# A nanobody against intraflagellar transport protein 80 homolog

The nanobody covers a patch of intraflagellar transport protein 80 homolog in which strands rich in hydrophobic side chains lie beside more polar loops. All structures and binding outcomes here come from computation, not experiment.

Target: MLRSTLAQQGTPVYSVAWGPDSEKVLYTSGKQLIIKPLQPNAKVLQWKAHDGVILKVDWNSVNDLILSAGEDCKYKVWDSYGRLLYSSQPHEYPVTSVAWALDGELFAVGS

Starting nanobody: QVQLQESGGGLVQAGGSLRLSCAASGTIFSTATAGWYRQAPGKERELVAGITGTGRTNYADSVKGRFTISRDNAKNTVYLQMNSLKPEDTAVYYCAVRIFRGSSGNPFSTYWGQGTQVTVSS

Numbering is sequential along each chain, not by an antibody scheme. Substitutions are always in the binder, and the residues they touch are the target's. Each step modifies the incumbent, the best design so far, and is compared with it.

1. Arginine 56 to isoleucine, arginine 98 to tyrosine, arginine 101 to leucine and proline 107 to serine come first. The originals respectively pack against Pro20, pair with Glu105, graze Tyr86 and rest on Leu106 and Phe107. The set is expected to hurt binding greatly. No reliable pose emerges; tyrosine's inability to form the salt bridge is one possible cause.

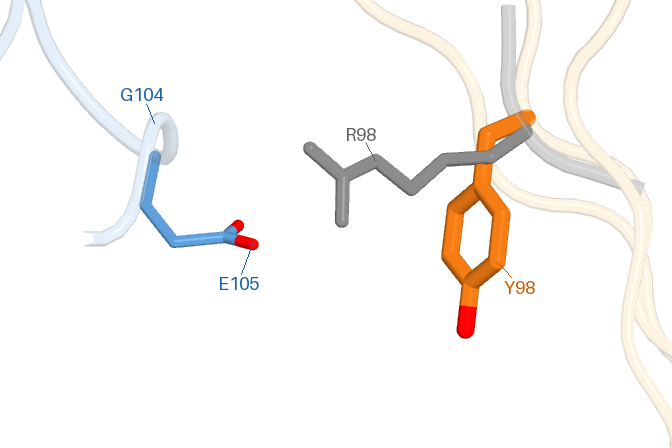
Arginine 98 to tyrosine near target Gly104 and Glu105, with the old side chain gray, the new orange and target residues blue. Throughout, dashed lines are the polar contacts of just the one model drawn; only those that persist from model to model count as bonds in the text.

2. Threonine 52 to proline alters a residue skimming Asn63 and Asp64, arginine 98 to lysine the partner of Glu105, and phenylalanine 100 to isoleucine a ring against Val77, Tyr86, Trp100 and Phe107. Little change is expected, and the incumbent stays. Lysine keeps the salt bridge, isoleucine packs against Val77, Leu85 and Tyr86, and hydrogen bonds to Arg83 and Ser80 disappear.

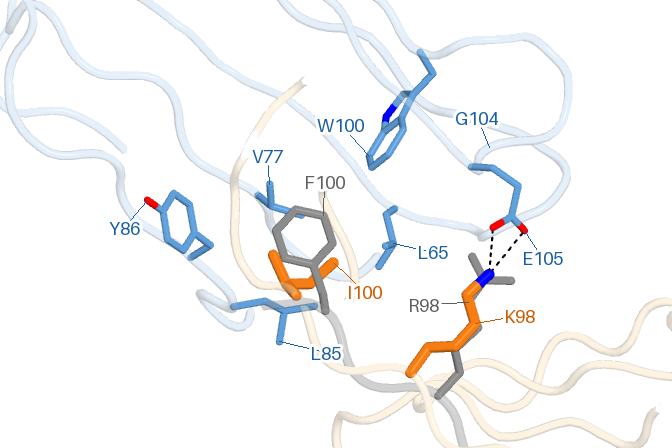
Phenylalanine 100 to isoleucine and arginine 98 to lysine, with target Val77, Leu85 and Glu105.

3. Threonine 31 to serine changes a residue against Arg83 and Leu85, and arginine 101 to isoleucine one grazing Tyr86. Isoleucine 28 to aspartate and asparagine 106 to proline involve no steady contacts. Together they are expected to hurt. Serine hydrogen-bonds to Asp79 and Arg83, which may not repay the loss of threonine's methyl and of binder Gly53's bond to Arg83.

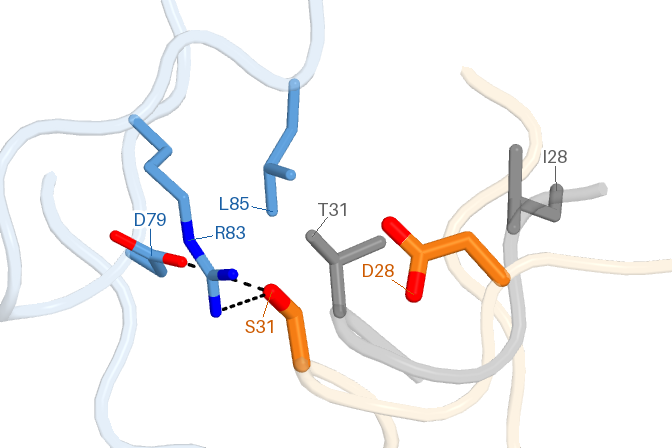
Threonine 31 to serine and isoleucine 28 to aspartate, with target Asp79, Arg83 and Leu85.

4. Arginine 56 to leucine, at Pro20, accompanies arginine 98 to lysine, at Glu105. The pair is expected to help and becomes the incumbent. Leucine packs against both Pro20 and Asp64, lysine preserves the salt bridge, and binder Thr52 settles against Asn63, although Gly53 loses its bond. A nonpolar side chain plausibly suits the proline ring.

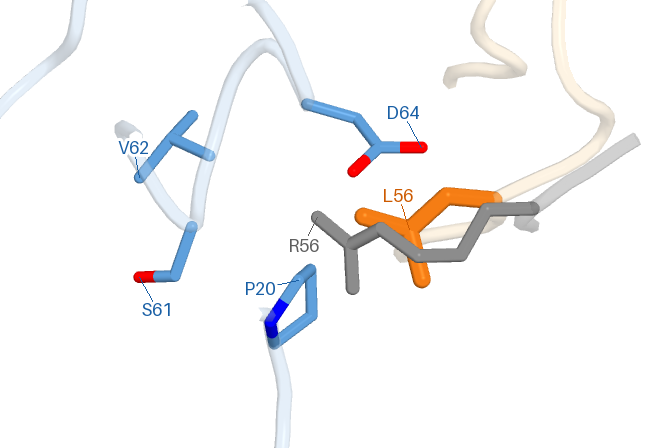
Arginine 56 to leucine beside target Pro20 and Asp64.

5. Threonine 52 to proline, against Asn63, is combined with arginine 101 to isoleucine, near Tyr86. This is expected to hurt severely, and the pose becomes uncertain. Each substitution allowed a pose earlier, so the contacts offer no simple explanation.

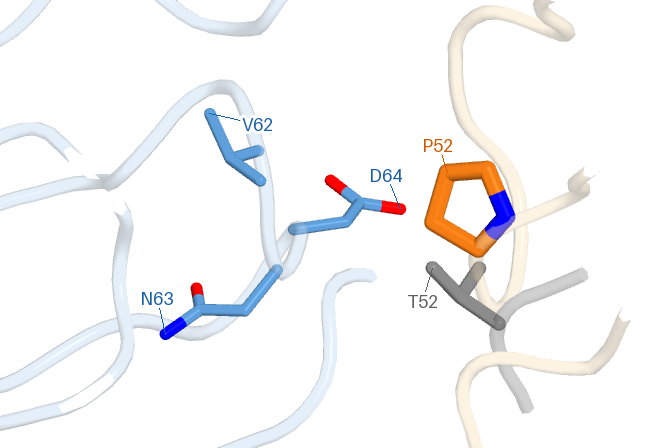
Threonine 52 to proline near target Asn63 and Asp64.

6. Leucine 56 to isoleucine acts at Pro20 and Asp64, serine 103 to histidine at a light contact with Phe107, and phenylalanine 108 to histidine against Leu65, Trp100 and Glu105. They are expected to hurt greatly. No dependable pose remains, perhaps because polar histidine suits the hydrophobic site of binder Phe108 poorly.

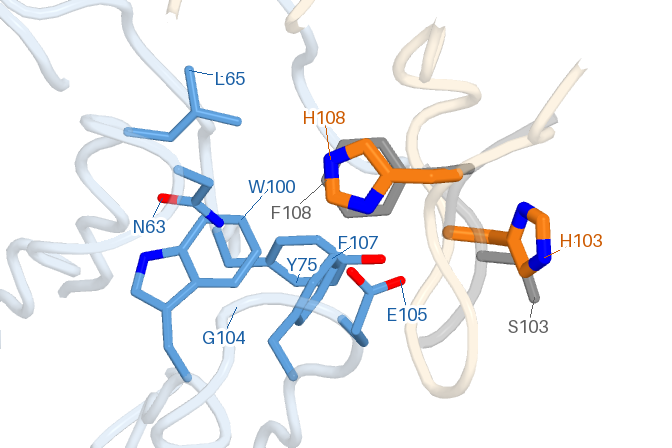
Phenylalanine 108 and serine 103 to histidine, with target Leu65, Trp100 and Phe107.

7. Serine 30 to threonine, arginine 101 to asparagine and glycine 105 to leucine alter light contacts with Arg83, Tyr86 and Leu106; serine 104 to glycine alters packing against Phe107. The combination is expected to hurt. Thr30 gains a backbone hydrogen bond to Arg83, but Gly104 loses contact and binder Phe100 leaves target Trp100, suggesting a loosened CDR3 loop.

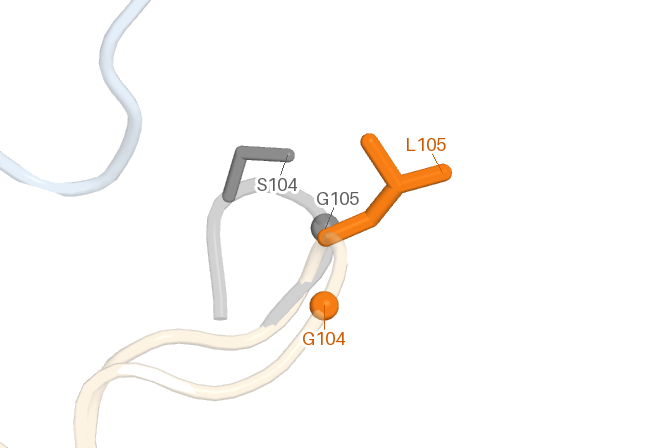
Serine 104 to glycine and glycine 105 to leucine in the binder.

8. Threonine 52 to valine acts at Asn63, and phenylalanine 100 to isoleucine at Val77 and its aromatic neighbors. Arginine 101 to isoleucine and serine 103 to tyrosine change glancing contacts with Tyr86 and Phe107. These are expected to help, and all enter the incumbent. Ile100 packs against Val77 and Leu85, while Tyr103 brushes Tyr75, Tyr86 and Phe107. Binder Pro107 reaches Glu105, and Ser104 forms a backbone-to-backbone hydrogen bond with target Phe107. Better seating of CDR3 may explain the gain, though no single substitution can be credited.

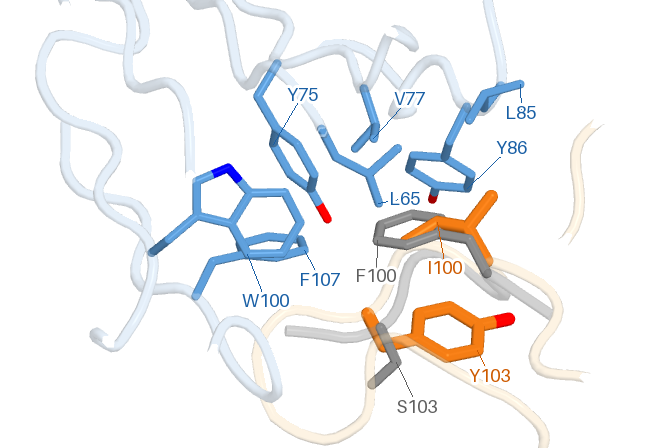
Phenylalanine 100 to isoleucine and serine 103 to tyrosine, with target Tyr75, Val77, Leu85 and Phe107.

9. Serine 30 to glycine and glycine 53 to asparagine lie by Arg83, glycine 105 to arginine by Leu106, and leucine 56 to isoleucine against Pro20 and Asp64. The set is expected to hurt badly and yields no trustworthy pose. Ile56 has accompanied this result before, so branching near the backbone may fit poorly there.

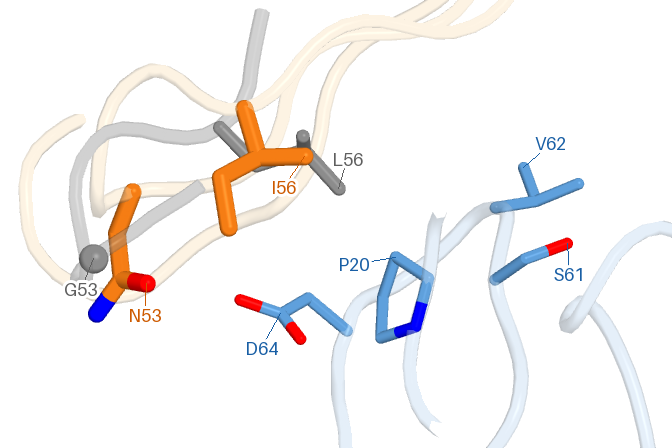
Leucine 56 to isoleucine and glycine 53 to asparagine, with target Pro20 and Asp64.

10. Tyrosine 103 to isoleucine replaces the ring brushing the target's aromatics, serine 104 to proline the backbone partner of Phe107, and proline 107 to asparagine a residue against Glu105, Leu106 and Phe107. They are expected to hurt greatly. Asn107 bonds to the Phe107 backbone, but Pro104 shifts to Tyr75. Proline has no amide hydrogen and restricts the chain, which may break the earlier pairing.

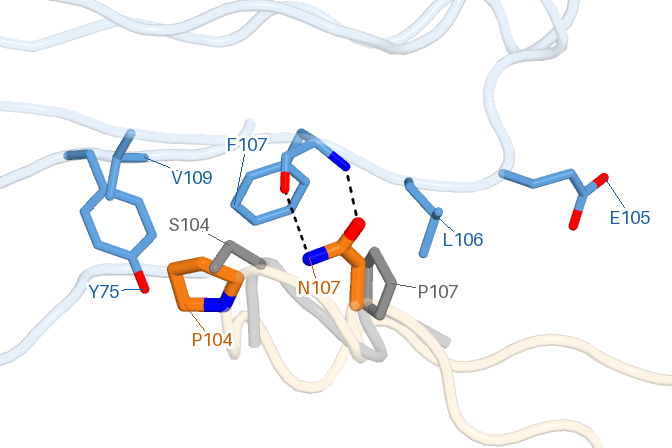
Proline 107 to asparagine and serine 104 to proline, with target Tyr75, Leu106 and Phe107.

11. Valine 52 to glutamine, at Asn63, joins phenylalanine 108 to leucine, at Leu65, Trp100 and Glu105. This pair is expected to hurt severely. The pose is unresolved; as in step 6, the loss of phenylalanine's broad nonpolar face may contribute.

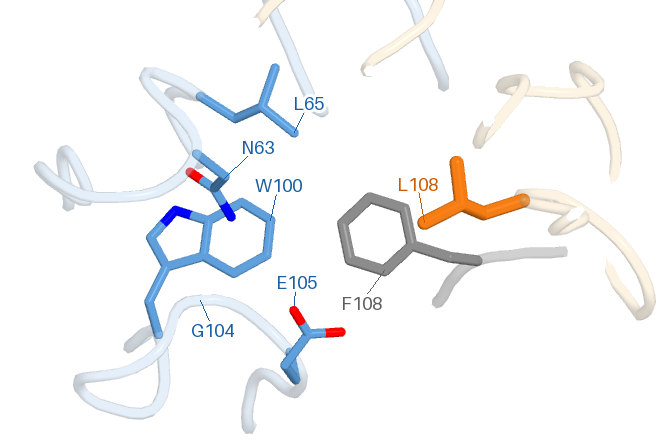
Phenylalanine 108 to leucine near target Leu65, Trp100 and Glu105.

12. Threonine 54 to glutamate changes a residue that hydrogen-bonds to Asp64 and Tyr81 and packs along Asp79 to Tyr81. Leucine 56 to threonine acts at Pro20 and Asp64. Both together are expected to hurt greatly, leaving no credible pose. Glutamate would plausibly be repelled by the aspartates.

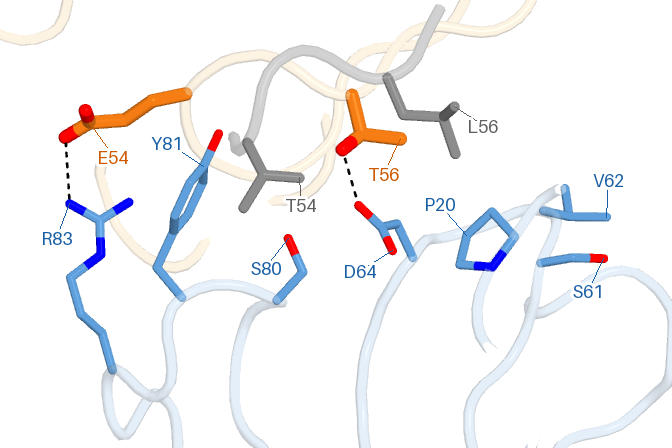
Threonine 54 to glutamate and leucine 56 to threonine, with target Pro20, Asp64 and Tyr81.

13. Threonine 54 to tyrosine alters the same polar site. Glycine 102 to glutamate changes a backbone partner of Tyr75, while isoleucine 101 to methionine and tyrosine 103 to threonine change light aromatic contacts. The variant is expected to hurt badly. It cannot be placed reliably, possibly because positions 54 and 102 lack room for larger residues.

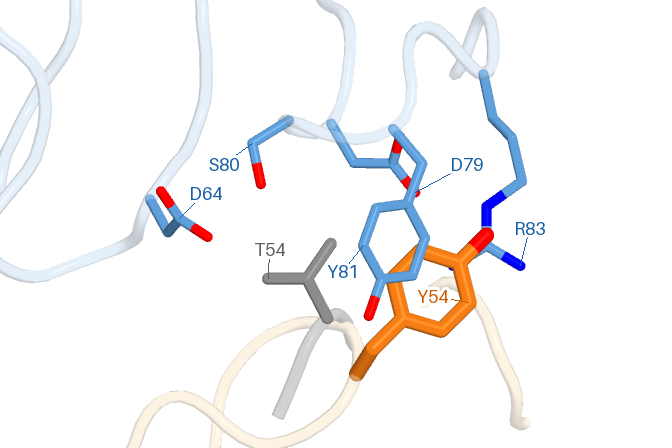
Threonine 54 to tyrosine among target Asp64, Asp79 and Tyr81.

14. Valine 52 to isoleucine and leucine 56 to lysine modify the packing against Asn63, Pro20 and Asp64. They are expected to hurt greatly. Neither new residue holds a steady contact, and binder Ser104 loses its backbone bond, suggesting that the whole nanobody shifts.

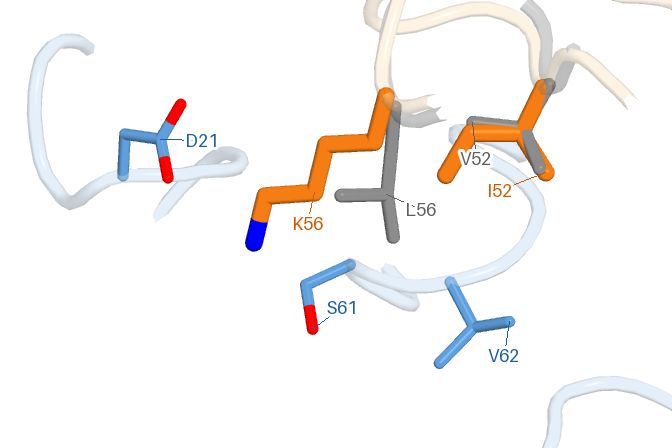
Leucine 56 to lysine and valine 52 to isoleucine, with target Asp21, Ser61 and Val62.

15. Serine 30 to glycine trims a residue grazing Arg83, and threonine 31 to alanine one packed against Arg83 and Leu85. The pair is expected to hurt severely. Alanine only brushes Leu85 and is probably too small to fill the site.

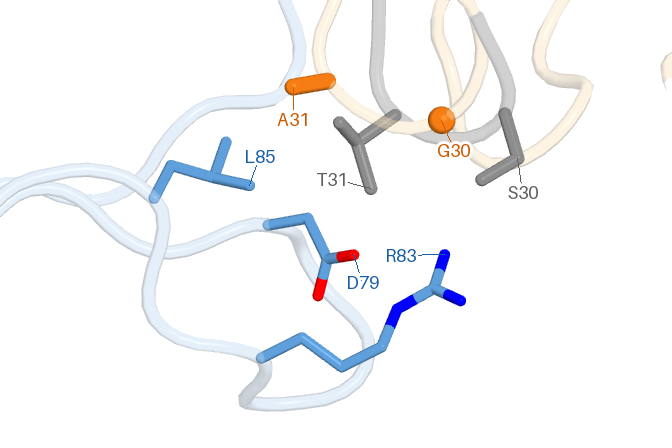
Threonine 31 to alanine and serine 30 to glycine, with target Arg83 and Leu85.

16. Serine 30 to proline and threonine 31 to serine revisit those contacts. These are expected to hurt, though less drastically. Ser31 keeps Leu85 but loses Arg83, consistent with a role for threonine's methyl group.

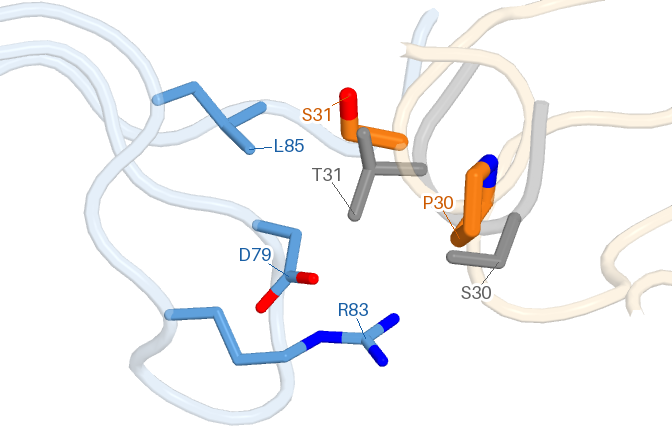
Threonine 31 to serine and serine 30 to proline, with target Arg83 and Leu85.

17. Leucine 56 to methionine acts at Pro20 and Asp64, asparagine 106 to arginine at a faint contact with Leu106, and isoleucine 28 to aspartate where there is no steady contact. The set is expected to help and becomes the incumbent. The contacts are essentially unchanged and do not explain the gain, although flexible methionine may fit more comfortably.

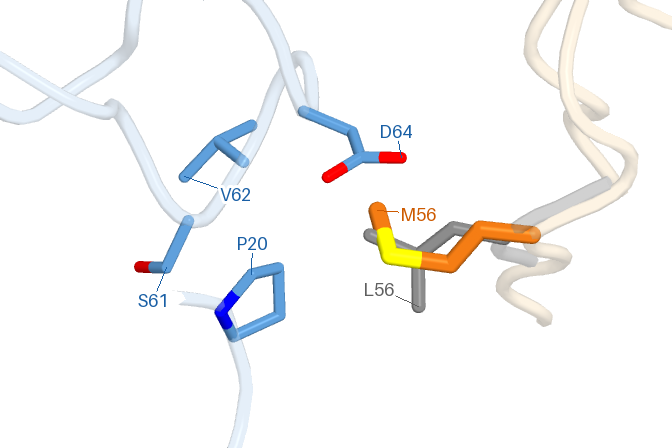
Leucine 56 to methionine beside target Pro20 and Asp64.

18. Glycine 102 to phenylalanine replaces the backbone partner of Tyr75, and glycine 105 to isoleucine a residue skimming Leu106. They are expected to hurt greatly. Phe102 packs against Tyr86, but the Tyr75 bond disappears, as do binder Ser104's hold on Phe107 and Thr54's packing against Ser80. The added bulk probably distorts CDR3.

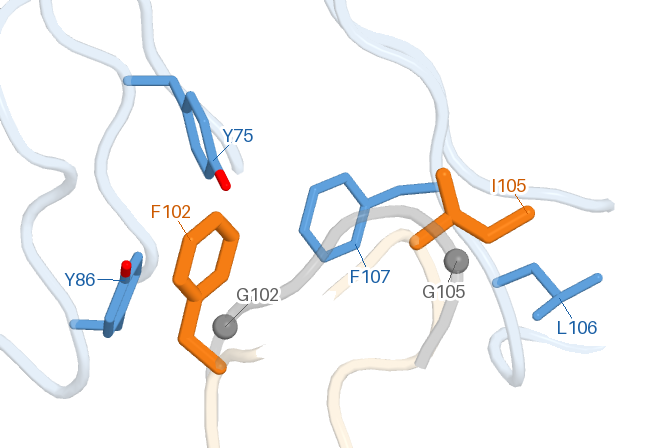
Glycine 102 to phenylalanine and glycine 105 to isoleucine, with target Tyr75, Tyr86 and Phe107.

The best design comes from step 17 and also carries the surviving substitutions of steps 4 and 8. Its modelled interface is confident, and it is predicted to bind far better than the starting nanobody.

Final nanobody: QVQLQESGGGLVQAGGSLRLSCAASGTDFSTATAGWYRQAPGKERELVAGIVGTGMTNYADSVKGRFTISRDNAKNTVYLQMNSLKPEDTAVYYCAVKIIIGYSGRPFSTYWGQGTQVTVSS

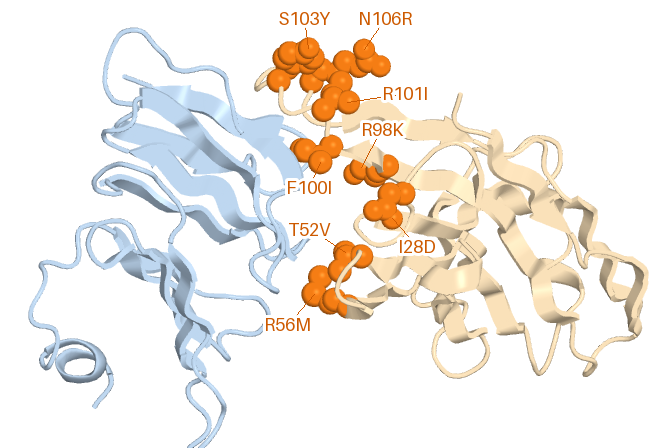
The final complex, with the target pale blue, the binder pale orange and substituted side chains as orange spheres.

Because substitutions came in groups, each positional preference is an inference. Along the target's loops, the predictions favor binder Thr31 against Arg83 and Leu85, Gly53 bonding to Arg83, Thr54 between Asp64 and Tyr81, and methionine or leucine at 56 against Pro20. In CDR3 they favor a positive charge at 98 for Glu105, a hydrophobic residue at 100 over Val77, Pro107 against Leu106 and Phe107, and Phe108 against Leu65 and Trp100. Binder Gly102 and Ser104 supply backbone bonds to Tyr75 and Phe107. The predictions disfavor shrinking position 31, enlarging 54, placing isoleucine, threonine or lysine at 56, replacing Phe108, and adding bulk at glycines 102 and 105.